The target is a CdiI immunity protein domain-containing protein.

Target sequence: MDLKDYCSQRWPQLYEFSHYFNEDVNELFGSTEGAIGAFLSNSSPEHVERVLNELEEYLVFSREYLSKHPEANDDYLYDSMAFNYIPSAEGYTAIGWLEHVRERFRDYLARTQGQGQ

Starting nanobody, numbered sequentially along its chain: QVQLQESGGGLVQAGGSLRLSCAASGTFSIIIVMGWYRQAPGKERELVASIFSDGTLNYADSVKGRFTISRDNAKNTVYLQMNSLKPEDTAVYYCAVFGILATPGALPELYWGQGTQVTVSS

Structure prediction before any mutation:
């Protein structure tokens, strides 16, 4: 089973989210940040939370995988999911970018679910 | 199975108007963005106008003030009203839809129409 088959079966809702980052992402959303924003604006907090839970597990897997395959950093997001995105083009490692997405999701959930403020 | 049916292209004199339509077949759980792109001979495909599910509109600078995008959500149809047409607007115009079909396991996908020729004569 190749890496994409494994990851997409293990984390199907994260795999769905990763399709926002297609070869036309800049034409469709202006930027990768725009694509994150579009997902958040089109999703219920419950849906975002489910994707975030998968992202957390995927991050644990991804850190272990990249420790064993450091040469794969720029190809990893596409090879493991459907993110058609090269993180180094924006000054990120693959893990750094995934952590950025996690923070975007956490911020969204804090604002929409009322974290007691 | 999604099909995008474009209509409304053709030959028009400079200064004239055309209205393009594109209907997406199929049942979508969500249409995230619909839009029009164009490609002239020897040039890269470019965004003309797009409309998002939240109502956000985008236009290329070259068409602002002349073109208007709109959609009919009940019909999954997007329109492009093109006024004050110029020879530089000559291109094949493509409809695009990014969305999720209302079938189990459907993923967000980008669908393209086959294109409609717009020719603006001087």

None of these binders has been made or tested, so every structure and outcome is computed rather than measured.

How do F98I and P108V, both in the binder's CDR3 loop, alter its interaction with the target?

Prediction: The interaction is greatly diminished. In the starting design, Phe98 rests against target Tyr20, Leu28 and Phe29, while Pro108 meets target Glu16, His19 and Tyr20. The variant has no reliable placement, perhaps because it gives up a broad aromatic ring, proline's rigidity, or both.

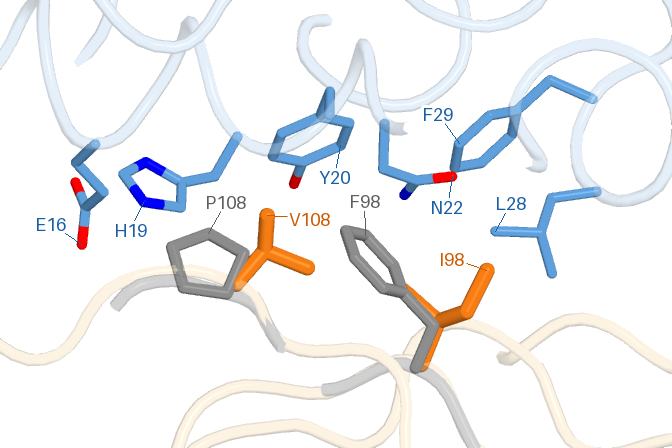
F98I and P108V overlaid on the starting pose near target His19, Tyr20 and Phe29, with old side chains gray, new ones orange and target residues blue. Only one of the repeated predictions is pictured each time, with dashes for its possible hydrogen bonds; the discussion ignores those that don't recur across predictions.

Are the CDR3 substitutions L107G and P108I tolerated without loss of predicted affinity?

Prediction: Yes, and affinity even improves, making this the parent sequence for the next step. Leu107 lay against target Tyr15, Glu16 and His19, whereas glycine only grazes Glu16. Ile108 keeps proline's partners. Target Leu28 trades binder Phe98 and Leu110 for framework Tyr37 and Leu47, and Tyr37 gains a hydrogen bond to the target's Asp24 backbone. A more flexible loop may let the binder settle differently.

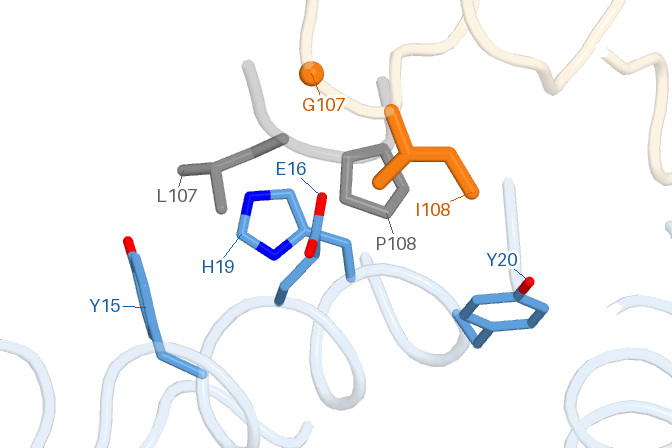
L107G and P108I beside target Tyr15, Glu16, His19 and Tyr20.

Would you keep or drop a variant with S53Q in CDR2 and I108L in CDR3?

Prediction: Either way, since binding hardly shifts; the parent sequence stays. Ser53's hydrogen bond to target Asn42 gives way to packing by glutamine. Leucine, the same size as isoleucine, still touches target Glu16, His19 and Tyr20.

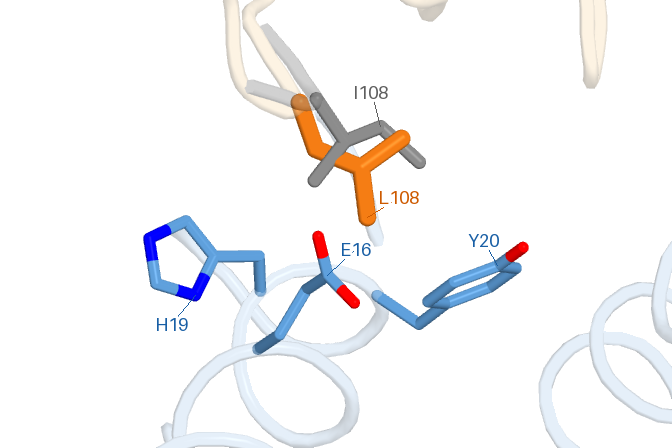
I108L beside target Glu16, His19 and Tyr20.

What is the binding consequence of S50W in CDR2 together with G107Y in CDR3?

Prediction: Sharply reduced binding, with no convincing bound structure. The small Ser50 sits against target Leu28 and hydrogen-bonds to its backbone, while Gly107 skims target Glu16. Large rings may crowd either spot, and tryptophan also removes serine's hydroxyl.

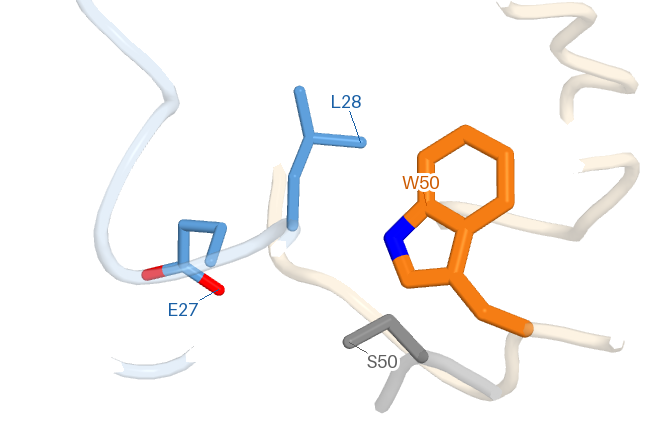
S50W beside target Glu27 and Leu28.

True or false: with I30M in CDR1 and F98Y in CDR3, the binder is expected to bind less well than the parent sequence?

Prediction: True, it binds far less well, and its position is uncertain. In the parent, Ile30 touches target Asn42, and Phe98 nestles among target His19, Tyr20, Val25 and Phe29. Burying a hydroxyl there could be costly, though the flexible methionine may contribute too.

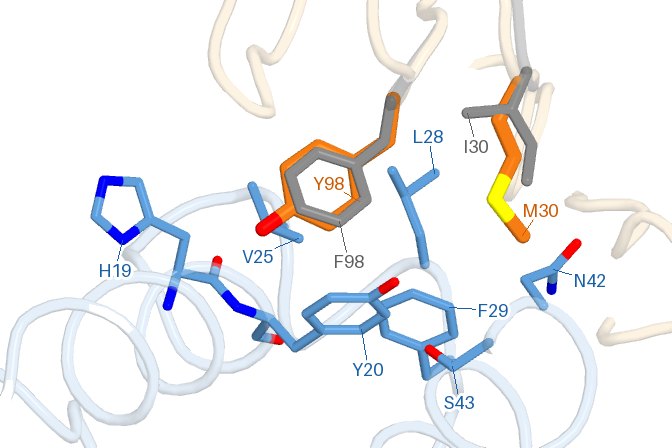
I30M and F98Y overlaid on the parent's pose near target Tyr20, Val25, Phe29 and Asn42.

Can a variant with I32S in CDR1 and I108L in CDR3 out-bind the parent sequence?

Prediction: No, it falls far short. Ile32 spans target Tyr20, Phe29 and Asn42, but serine offers only a hydrogen bond to Asn42. Binder Leu108 keeps target Tyr20 and loses Glu16 and His19. The new polar contact seems a poor exchange for so much packing.

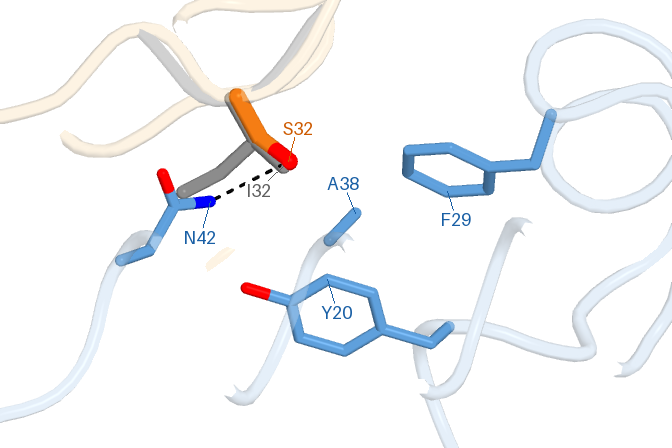
I32S beside target Tyr20, Phe29, Ala38 and Asn42.

How do N58E in CDR2 and F98T in CDR3 change the interaction?

Prediction: It is much weaker, and no dependable complex emerges. The parent's Asn58 hydrogen-bonds to the backbone of target Glu27, so glutamate may bring like charges together. Threonine is probably too small and polar to fill Phe98's place.

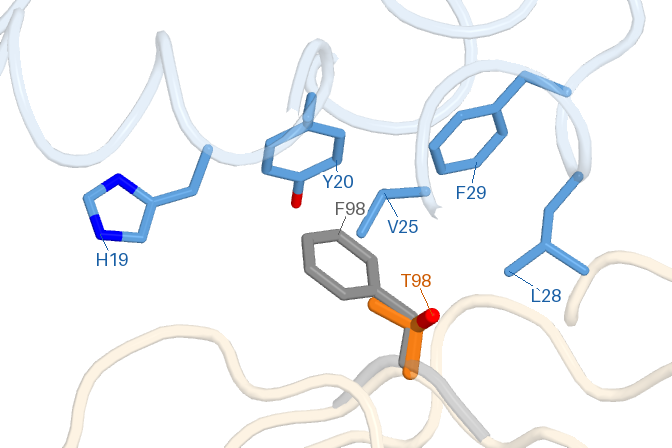
F98T overlaid on the parent's pose near target His19, Tyr20, Val25 and Phe29.

Does the binder tolerate V33K in CDR1 and F52Y in CDR2 with its predicted affinity intact?

Prediction: No, much affinity is lost, along with any clear placement. Val33 normally lies against target Leu28 and Phe29, and Phe52 against target Phe29 and Gly34. Adding a charge and a hydroxyl plausibly suits this greasy patch poorly.

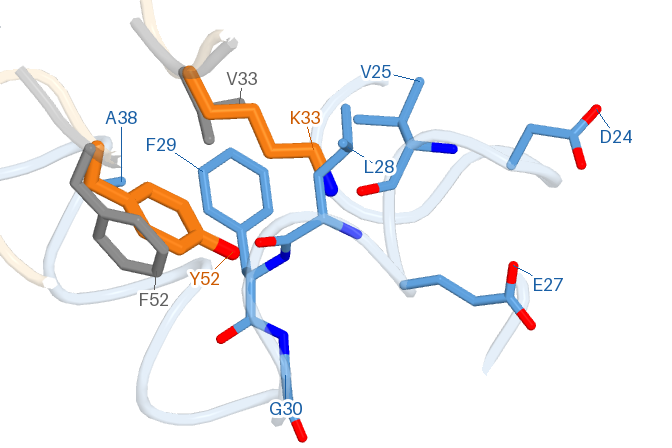
V33K and F52Y overlaid on the parent's pose near target Leu28 and Phe29.

Would you keep or drop the pairing of I32F in CDR1 with I108L in CDR3?

Prediction: Drop it; binding suffers badly, and the new contacts cannot be trusted. Both of the parent's isoleucines touch target Tyr20. Leu108 appeared earlier in a neutral pair, which hints that a ring at binder position 32 is too bulky, but neither substitution is tried alone.

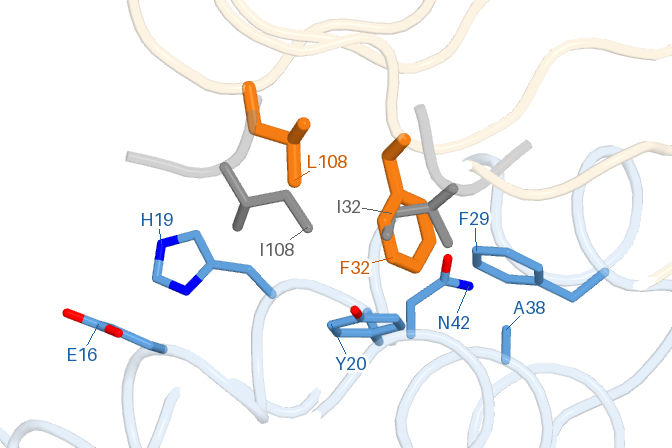
I32F and I108L beside target Glu16, Tyr20, Phe29 and Asn42.

What do I30T in CDR1 and L110W in CDR3 mean for binding?

Prediction: Greatly reduced binding, without a well-defined complex. In the parent, Ile30 leans on target Asn42, and Leu110 on target Asp24 and Val25. Threonine offers less nonpolar surface, and tryptophan may overfill leucine's space.

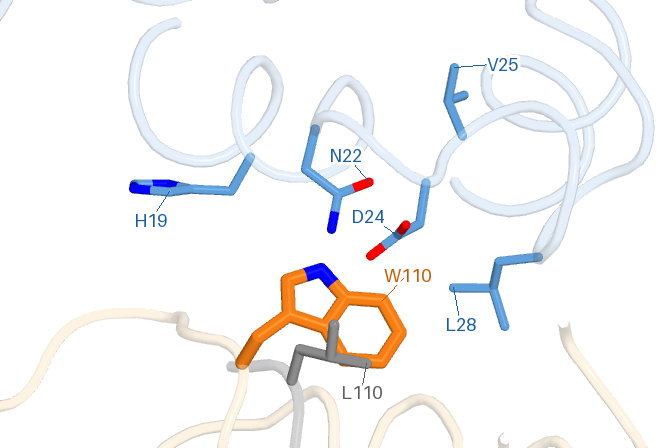
L110W beside target Asp24, Val25 and Leu28.

True or false: S50T in CDR2 and I108F in CDR3 leave modelled binding below that of the parent sequence?

Prediction: True, far below, with the docking unresolved. Threonine keeps the hydroxyl but adds a methyl where Ser50 meets target Leu28. Phenylalanine adds a ring where Ile108 meets target Glu16, His19 and Tyr20. Either site may lack the room.

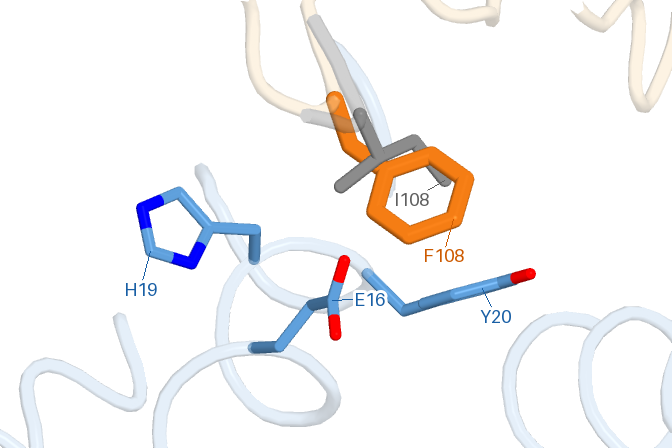
I108F beside target Glu16, His19 and Tyr20.

Can S53I in CDR2 and L110T in CDR3 lift binding above that of the parent sequence?

Prediction: No, the variant trails by a wide margin and finds no secure fit. Isoleucine cannot reproduce Ser53's side-chain hydrogen bond to target Asn42, and threonine may not reach target Asp24 and Val25 as Leu110 does.

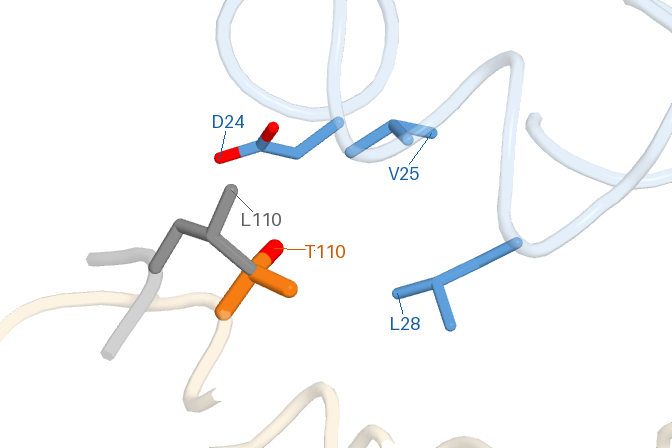
L110T beside target Asp24, Val25 and Leu28.

How does the interaction respond to I32V in CDR1 and F52Y in CDR2?

Prediction: It is diminished. Val32 still reaches target Tyr20, Phe29 and Asn42. Tyr52 stays against target Phe29 and hydrogen-bonds to its backbone, but leaves Gly34. These contacts do not readily explain the decline; looser packing or the cost of stripping water from the hydroxyl might.

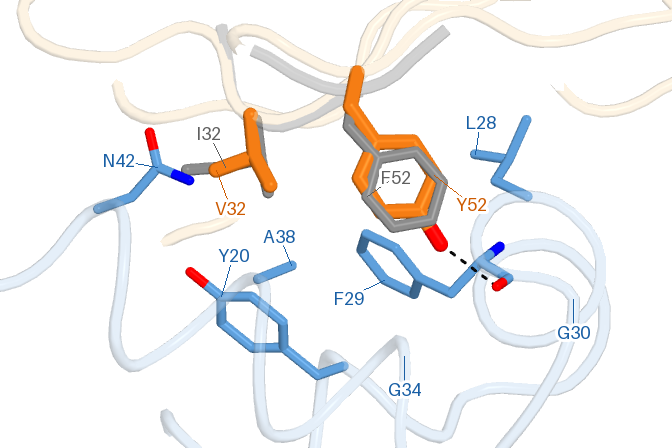
I32V and F52Y beside target Tyr20, Phe29, Gly34 and Asn42.

Are N58R in CDR2 and F98L in CDR3 tolerated at no cost in computed affinity?

Prediction: No, affinity drops steeply, and the bound arrangement is unclear. Arginine may be too long to mimic Asn58's bond to the target's Glu27 backbone. Leucine is hydrophobic but lacks the flat ring that Phe98 sets among the target's aromatics.

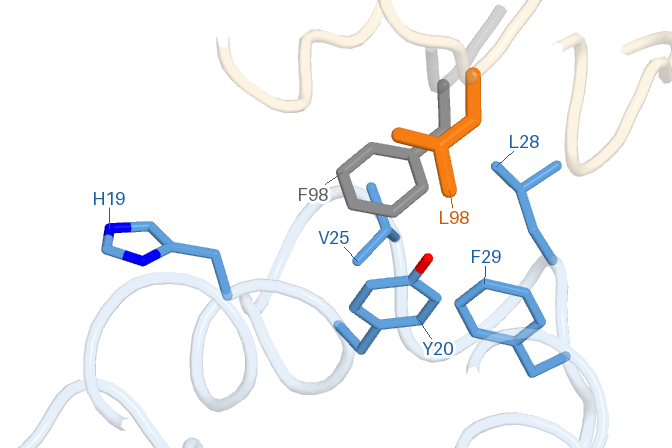
F98L beside target His19, Tyr20, Val25 and Phe29.

Would you keep or drop F52L in CDR2 combined with I100R in CDR3?

Prediction: Keep it; binding improves, and this becomes the parent sequence. Ile100 had no lasting partner, whereas Arg100 forms a salt bridge with target Glu16. Leu52 holds on to target Phe29 but releases Gly34. Elsewhere, binder Asn58 gains a hydrogen bond to the backbone of target Leu28, which binder Leu47 no longer touches, and Ile108 swaps packing against target His19 for a hydrogen bond from its own backbone. Pairing opposite charges is an appealing explanation, although the two substitutions cannot be separated.

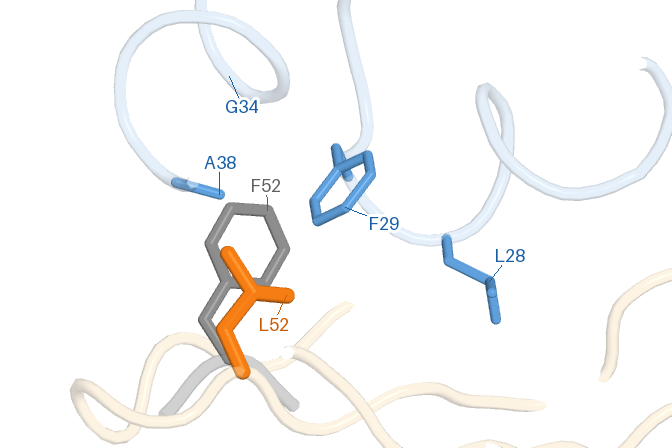
F52L beside target Leu28, Phe29, Gly34 and Ala38.

What is the effect on binding of G35P in CDR1 and G107Y in CDR3?

Prediction: Much reduced binding. Where the glycines made only glancing contact, Pro35 now presses on target Leu28, and Tyr107 on target Tyr15 and Glu16. However, binder Val33 loses target Phe29, while binder Tyr37 leaves target Leu28 and moves its hydrogen bond from Asp24's backbone to its side chain. The added bulk may unseat neighbouring residues.

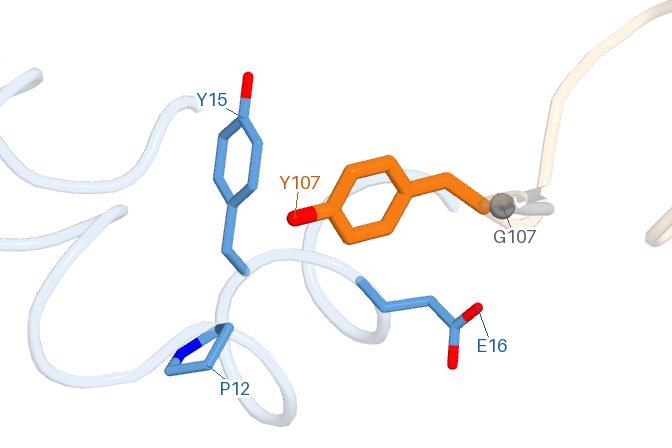
G107Y beside target Pro12, Tyr15 and Glu16.

The best design carries F52L, I100R, L107G and P108I, and is predicted to bind far better than the start, with a confidently modelled interface.

Final sequence: QVQLQESGGGLVQAGGSLRLSCAASGTFSIIIVMGWYRQAPGKERELVASILSDGTLNYADSVKGRFTISRDNAKNTVYLQMNSLKPEDTAVYYCAVFGRLATPGAGIELYWGQGTQVTVSS

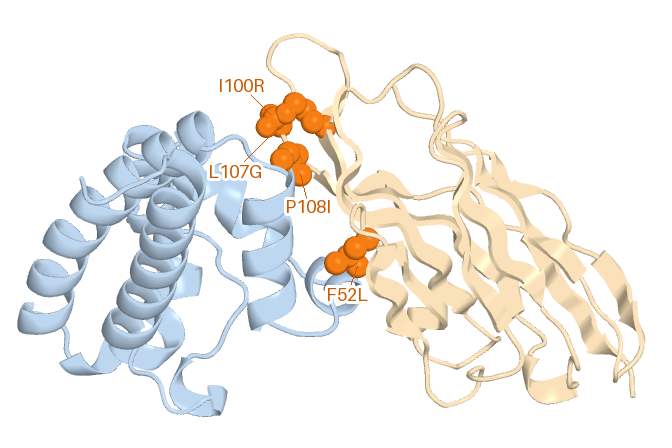
The final complex, with the target pale blue, the binder pale orange and side chains that differ from the start as orange spheres.

The predictions favor a snug hydrophobic cover over target Tyr20, Val25, Leu28 and Phe29. The binder supplies it with aromatic Phe98 and the medium-sized aliphatic side chains of Ile32, Val33, Leu52 and Leu110. Every variant replacing Phe98 fares far worse, though each carries a second substitution.

Around that core, the models favor polar partners: binder Tyr37, Ser50 and Asn58 hydrogen-bond to the target's backbone, Ser53 to target Asn42, and the positively charged Arg45 and Arg100 pair with target Asp24 and Glu16, respectively. In CDR3, they prefer glycine at 107 alongside an aliphatic residue at 108. Judging from paired substitutions, the things to avoid are extra bulk at binder positions 32, 35, 50, 107, 108 and 110, and charges or hydroxyls in the hydrophobic core.